# Designing a minibinder for a ribonuclease P protein

The target is the ribonuclease P protein component of *Desulfovibrio desulfuricans*.

Target sequence: MRRYLLPRQLRIRRRVEFTACYERGRRYHTEHFLVFVLPRACPGLRARTGMAVSRKVGKAVVRNRVKRLLREFYRLHREELPVEADIVTVAKKHAGEAALDYARVAAELLPLLRRMARHLPGSSALDGLP

Starting binder sequence: SKAEEVAKSFFEYLKEIERSGKKVTAKEVLDELKRLAKEYGVDVDEELLEAFSDLIGEDMILSPRLLRRFGKNLAEDTLEKYNQ

All structures and binding outcomes here come from computed predictions of the interface, and none has been checked by experiment.

## Binder helix 3 and the charges around it

What is your verdict on the binder swaps A51F/F52I/D54T/N73M: a help, a hindrance, or neither? A large predicted hindrance, leaving no reliable binding position. In the starting binder, little A51 sits against target Y22, F36 and V90, where a phenylalanine may not fit. Binder D54 forms a salt bridge with target K56, and binder N73 hydrogen-bonds to target E23; the replacements lack the charge and the amide involved. Any of these could matter. The start remains the parent sequence, the best so far and the basis for the next design.

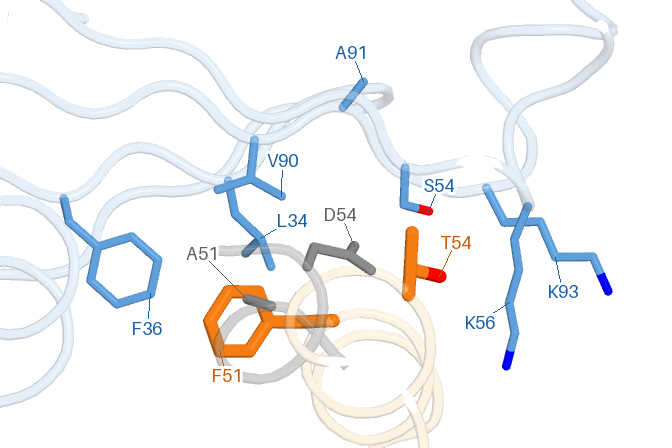
A51F/D54T near target F36, S54, K56 and V90, with old side chains gray, new ones orange and target residues blue. Here and below, any dashes link polar atoms that lie close in one sampled model; the text counts only contacts that most of the models share.

Can L48Y/D59I/D77P be regarded as beneficial? No, it is predicted to be highly detrimental, and the binder cannot be placed with confidence. Tyrosine adds bulk where binder L48 nestles among target Y22, R27, L34 and F36. The other swaps remove acids paired with target R55 and R27, and proline may also distort helix 4.

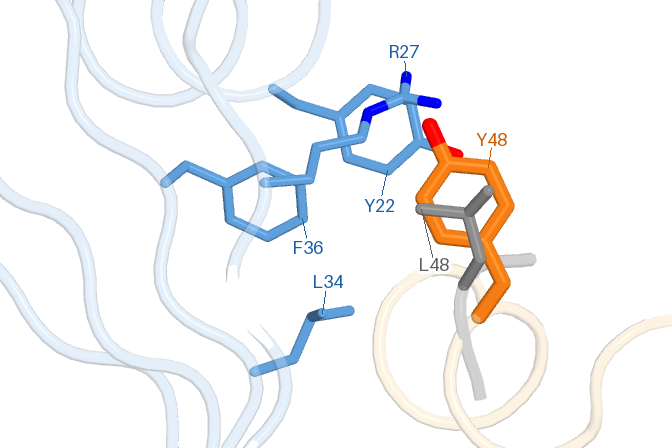
L48Y, overlaid on the parent's pose, among target Y22, R27, L34 and F36.

What's the binding outcome of D45H/E50K/R69Q/E80R? A steep predicted reduction, with no dependable complex. Binder E50 and E80 pair with target K56 and R27, so reversing their charges plausibly turns attraction into repulsion. Glutamine cannot keep binder R69's salt bridge to target E23 either. Binder D45 only grazes target H29.

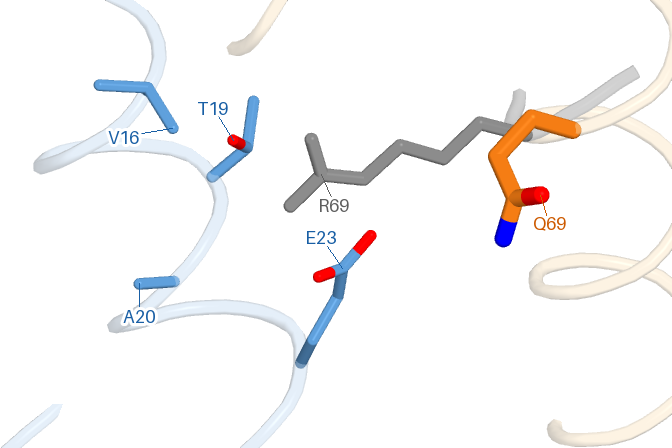
R69Q, overlaid on the parent's pose, near target T19 and E23.

Does L55F/M60E represent an improvement? No, a predicted regression. Locally it looks attractive: binder F55 keeps leucine's contacts with target F18, Y22, V88 and V90 and adds F36, while binder E60 forms a salt bridge with target R15. But the binder shifts, its L48 leaving target R27 and F36 and its E50 parting from target K56. Those losses may outweigh the gains.

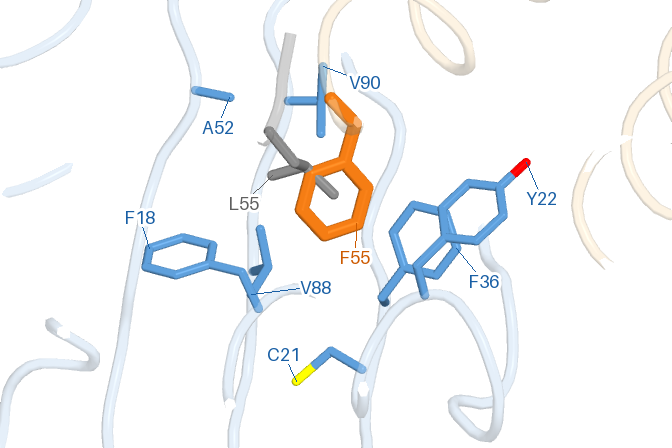
L55F among target F18, Y22, F36, V88 and V90.

Before we order E47L/E50D, does it hurt binding? Yes, predicted binding suffers badly, and the placement becomes uncertain. Binder E47 lies against target K92, where leucine offers no complementary charge. Aspartate at 50 stays negative but may be too short to reach target K56.

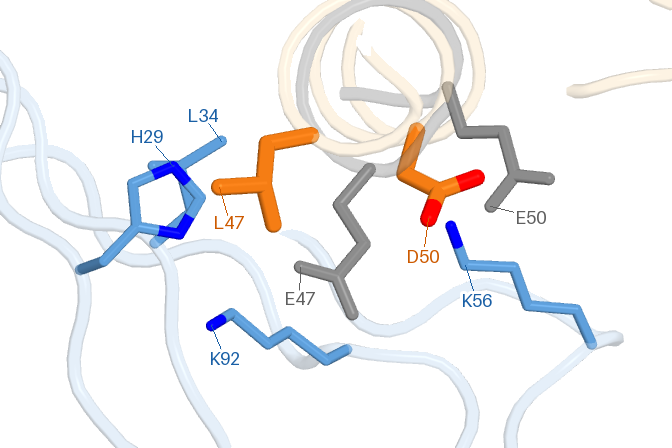
E47L/E50D, overlaid on the parent's pose, near target K56 and K92.

Is L48I/L49A/D54K/E58D a help, a hindrance, or neither? A major hindrance in the prediction, which finds no convincing fit. Binder D54 hydrogen-bonds to target S54 and pairs with K56, so lysine would bring like charges together. Isoleucine also reshapes the well-surrounded position 48. Binder L49 and E58 hardly reach the target, making them less obvious suspects.

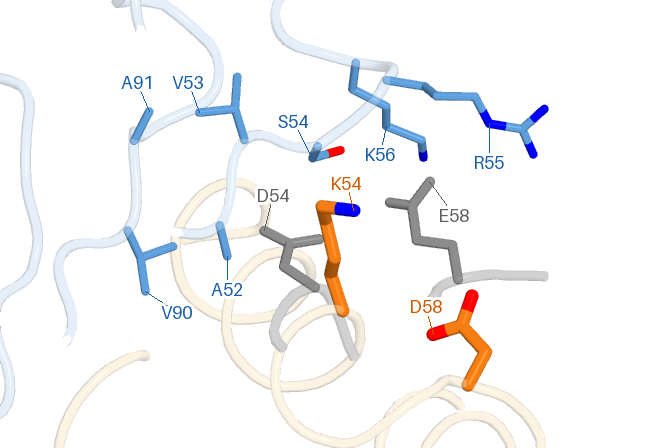
D54K/E58D near target S54, R55 and K56.

## The surface around target Y22

Can we call F52P/L55A beneficial? No, it is computed to be severely detrimental, with no trustworthy bound arrangement. Binder F52 covers target T19 and Y22, and binder L55 reaches the hydrophobic patch of target F18, Y22, V88 and V90. Alanine probably leaves that patch unfilled, while proline, lacking a backbone NH, may kink helix 3.

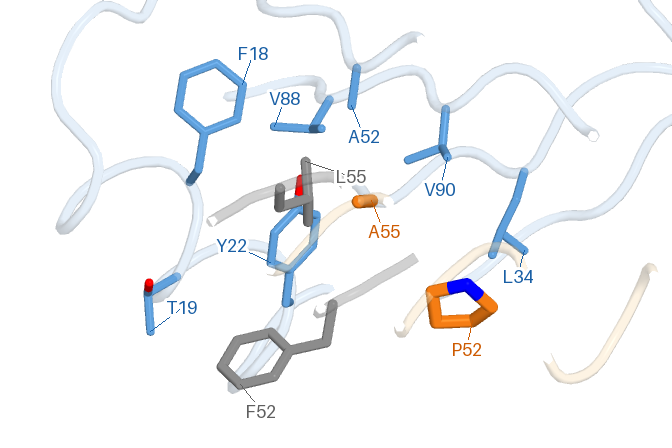
F52P/L55A near target F18, T19, Y22, V88 and V90.

What happens to binding with D59S/R69F/D77W? A large predicted reduction, and the binder's position is unresolved. The original residues form salt bridges with target R55, E23 and R27, respectively. Every replacement is uncharged, and the bulky rings apparently do not compensate.

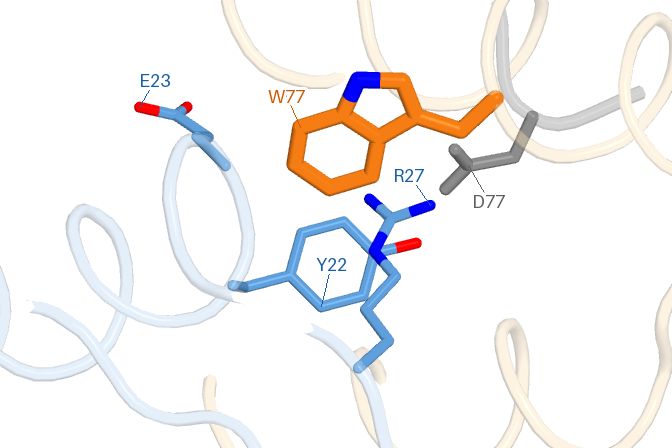
D77W, overlaid on the parent's pose, near target Y22, E23 and R27.

Is L48F/F52L/L55V/D77M an improvement? No, a severe predicted regression, without a credible docking. Binder positions 48, 52 and 55 all meet target Y22 in the parent, and all stay hydrophobic, so shape may matter as well as greasiness. Yet methionine also gives up binder D77's hydrogen bond to target Y22 and salt bridge to R27, so the causes cannot be separated.

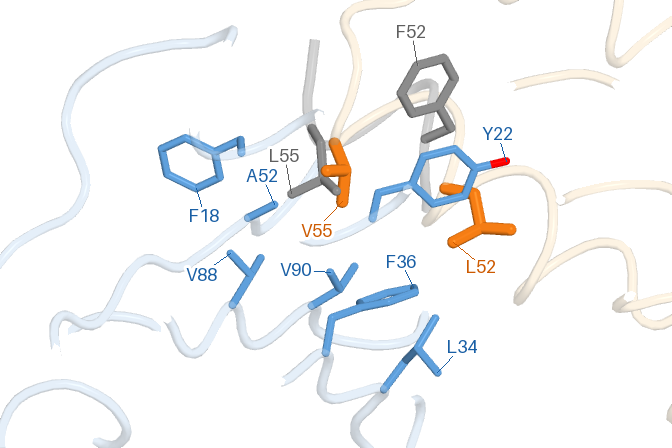
F52L/L55V near target F18, Y22, L34 and F36.

Would V6A/L33F/F52H hurt binding if we ordered it? No, it is predicted to help, and it becomes the parent sequence. Where phenylalanine rested on target T19 and Y22, histidine hydrogen-bonds to Y22 and lies against Y22 and L34. A polar ring may suit a tyrosine, which offers both a flat face and a hydroxyl. The binder shifts, moving its E47 from target K92 to K93 and into hydrogen bonds with H94. Binder positions 6 and 33 make no lasting target contact but could contribute through the fold.

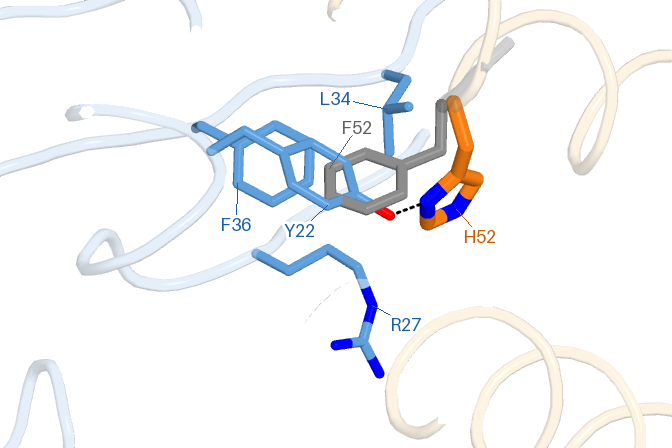
F52H, with the old binder overlaid on the new pose, near target Y22, R27, L34 and F36.

## Binder helix 3 and the loop that follows

What is your verdict on A7V/M60E? A predicted help, and both swaps join the parent sequence. The direct contacts do not explain it: binder M60 leaned on target R15, whereas neither E60 nor V7 holds a target contact in this model. Elsewhere, binder E80 regains its salt bridge to target R27. M60E also appeared in a losing design, so it cannot simply take the credit.

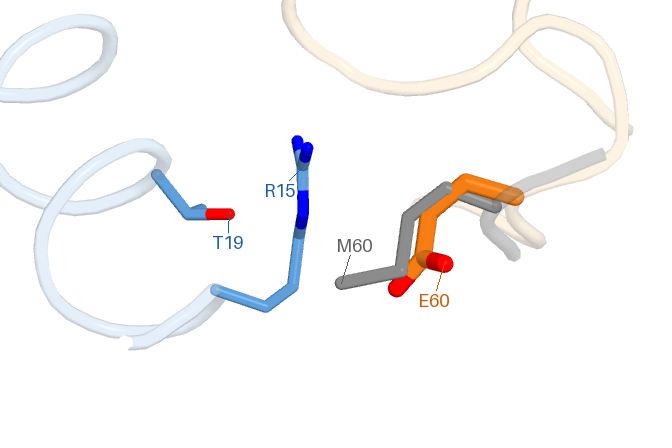
M60E near target R15 and T19.

Can E47D/D59K be considered beneficial? No, it is predicted to be inconsequential, and the parent stays. The shorter acid at 47 still hydrogen-bonds to target H94 and adds a salt bridge with K93, suggesting that either acid can serve. Binder position 59 has no stable partner before or after. Binder E50 gains a pairing with target K56, while binder A51 loses touch with target V90.

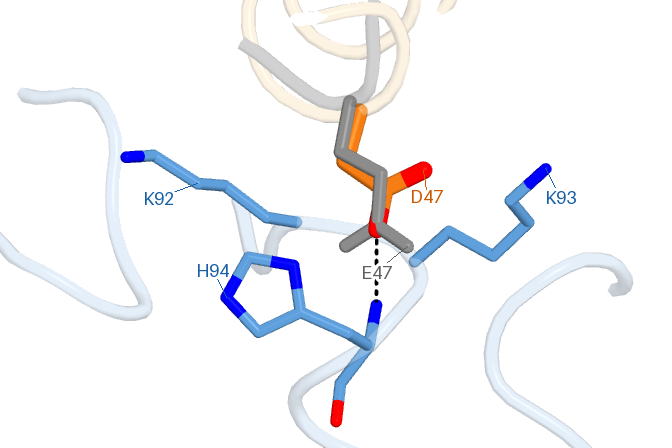
E47D beside target K92, K93 and H94.

What's the outcome of K15E/A26P/L55F? A reduction in predicted binding. Binder F55 occupies the hydrophobic patch, but exchanges target F36 for target A52. Backbone hydrogen bonds from binder positions 55 and 56 to target R15 disappear, as does binder D54's hydrogen bond to target S54. Binder positions 15 and 26 stay clear of the target, though they could affect the fold.

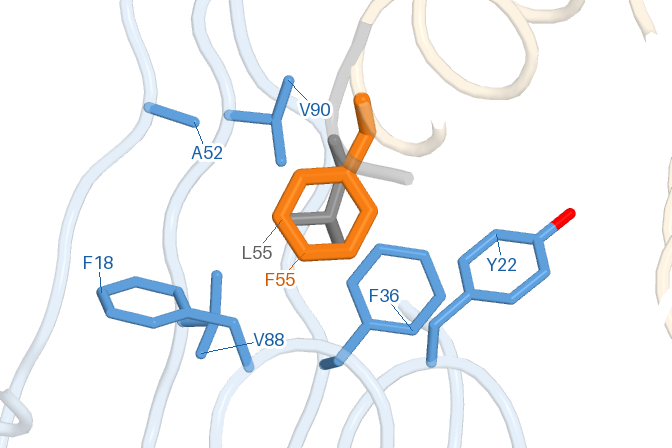
L55F among target F18, Y22, F36, A52, V88 and V90.

## Binder helix 4 and target E23 to R27

Does D54S/I56L/S63R/R69I improve binding? No, it is a modelled regression. Serine at 54 loses aspartate's bonds to target S54 and K56. Isoleucine at 69 touches target Y22 and E23 but cannot make arginine's hydrogen bonds to the backbone of E23 and G25. These polar losses seem the likeliest causes, since binder L56 still meets target Y22 and position 63 had little contact to lose.

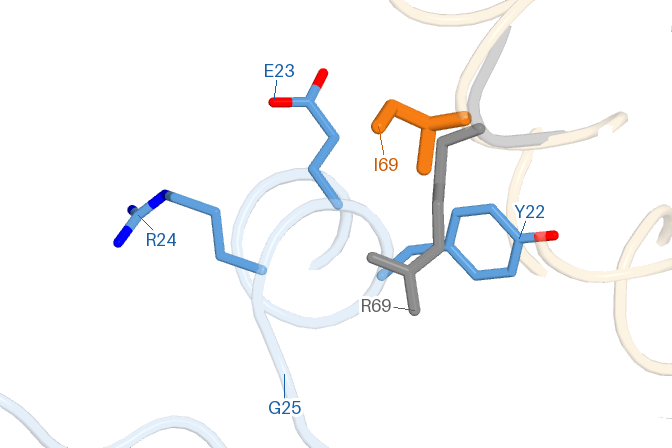
R69I beside target Y22, E23, R24 and G25.

Before E58W/R65K/R69D goes on the order sheet, does it hurt? Yes, expected binding suffers greatly. Aspartate at 69 forfeits the hydrogen bonds to the target backbone and sets a negative charge near target E23, which probably repels it. Tryptophan at 58 only brushes target K56, where glutamate made a salt bridge. Lysine at 65 keeps arginine's contact with target E23.

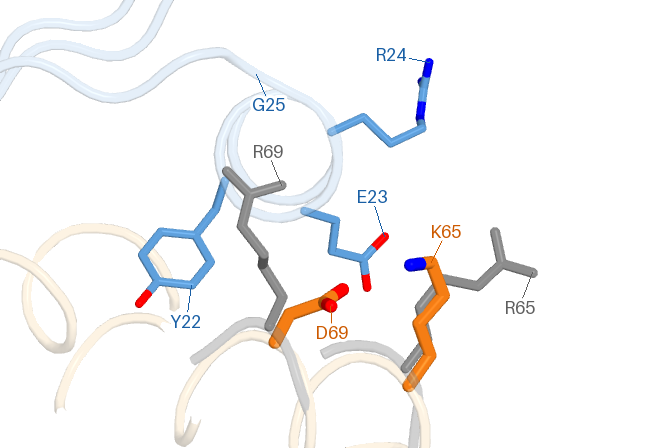
R65K/R69D near target Y22, E23, R24 and G25.

Help, hindrance, or neither for E47K/R69K/F70G/E76R? A predicted hindrance. Both lysines stay against the target but lose backbone hydrogen bonds, to target H94 from position 47 and to target E23 and G25 from position 69. Positive charge alone may therefore be insufficient at 69. Glycine at 70 nearly abandons target Y22, and arginine at 76 ends a salt bridge with target R27.

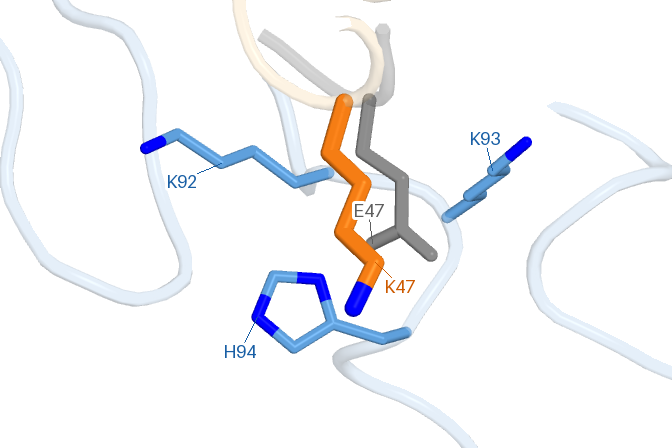
E47K beside target K92, K93 and H94.

## The hydrophobic patch at target F18, V88 and V90

Can S53V/L55F/D59K/Y82N be regarded as beneficial? Yes, it is predicted to be beneficial, and all four swaps enter the parent sequence. Only F55 makes persistent target contact, keeping leucine's hold on target F18, Y22, F36, V88 and V90 and adding C21. Binder H52 also gains contact with target R27 and F36. Fuller packing may explain the gain, but L55F appeared in two losing designs, so its value seems to depend on the accompanying swaps, which may contribute themselves.

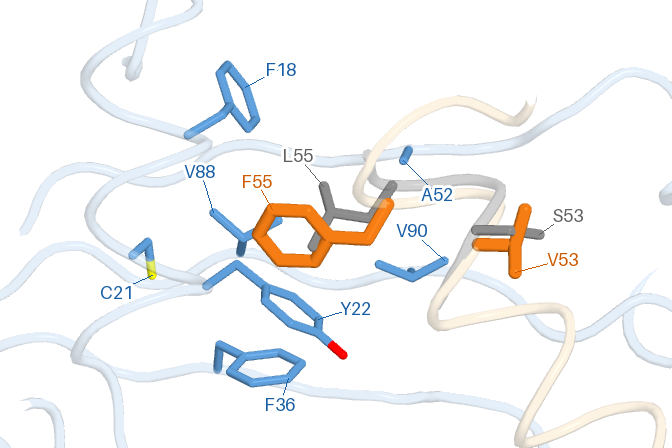
S53V/L55F near target F18, C21, Y22, F36, V88 and V90.

Does F55M/I56V/D77P represent an improvement? No, a large predicted regression. Methionine keeps most of the patch but loses target F18, while valine at 56 still meets target Y22. Proline removes binder D77's salt bridge to target R27, and binder E80's goes too, perhaps because helix 4 is disturbed.

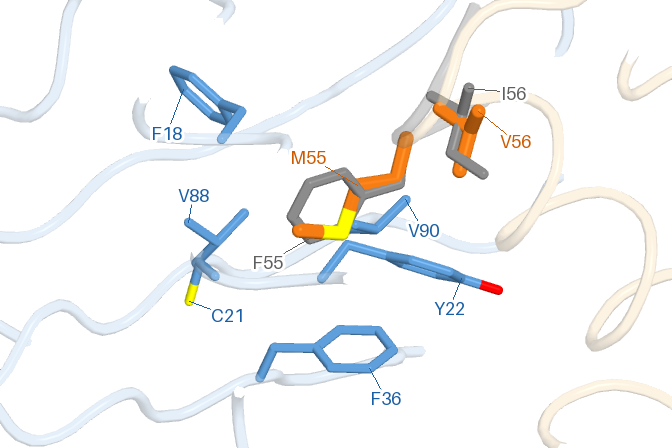
F55M/I56V near target F18, C21, Y22 and F36.

Would ordering F11N/E47L/F55A/E76R cost us binding? Yes, predicted binding suffers heavily, and no reliable complex emerges. Alanine strips the ring from the hydrophobic patch, leucine cannot reproduce binder E47's hydrogen bonds to target H94, and arginine at 76 would face target R27 with a like charge. Binder F11 has no regular target partner, but a polar replacement might weaken the fold.

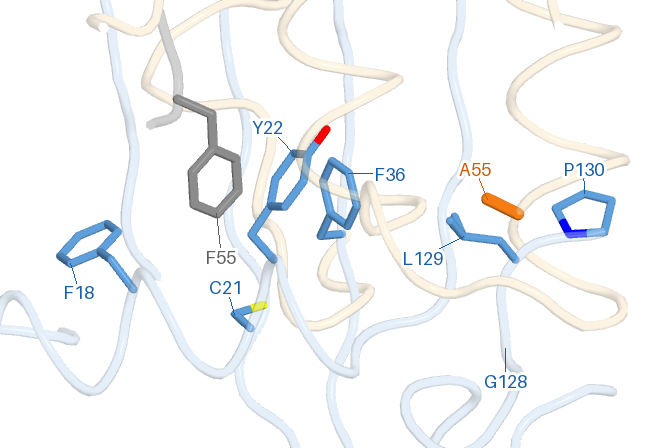
F55A, overlaid on the parent's pose, near target F18, C21, Y22 and F36.

## The interface as a whole

The best design carries V6A/A7V/L33F/F52H/S53V/L55F/D59K/M60E/Y82N. It is predicted to bind far better than the start, with a confidently modelled interface.

Final binder sequence: SKAEEAVKSFFEYLKEIERSGKKVTAKEVLDEFKRLAKEYGVDVDEELLEAHVDFIGEKEILSPRLLRRFGKNLAEDTLEKNNQ

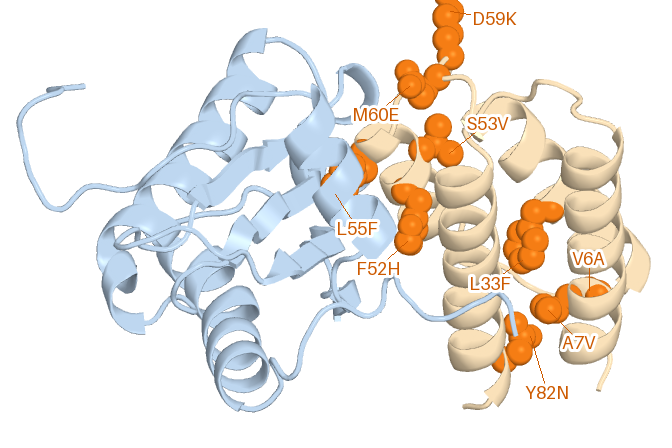
The final complex, with the target pale blue, the binder pale orange and side chains that differ from the start as orange spheres.

So what does this target want? At the centre, the predictions favor a large hydrophobic side chain at binder position 55, against target F18, Y22, F36, V88 and V90: leucine serves, and so does phenylalanine in suitable company. Beside it, the best design has a hydrogen-bonding histidine at 52 for target Y22, with leucine at 48 and a small alanine at 51 against target L34.

Around that centre, they favor complementary polar groups. Binder acids belong at 47 for target K93 and H94, at 54 and 58 for target K56, and at 76, 77 and 80 for target R27. Binder E60 also pairs with target R15 in the final model, though that contact comes and goes. Arginine at 69 reaches the backbone of target E23 and G25, and asparagine at 73 hydrogen-bonds to target Y22 and R27.

The predictions disfavor designs that put proline in helix 3 or 4, shrink position 55, replace R69, or neutralize or reverse the acids facing the target's basic residues. Because every design changes several residues at once, these preferences are inferences from combinations of swaps.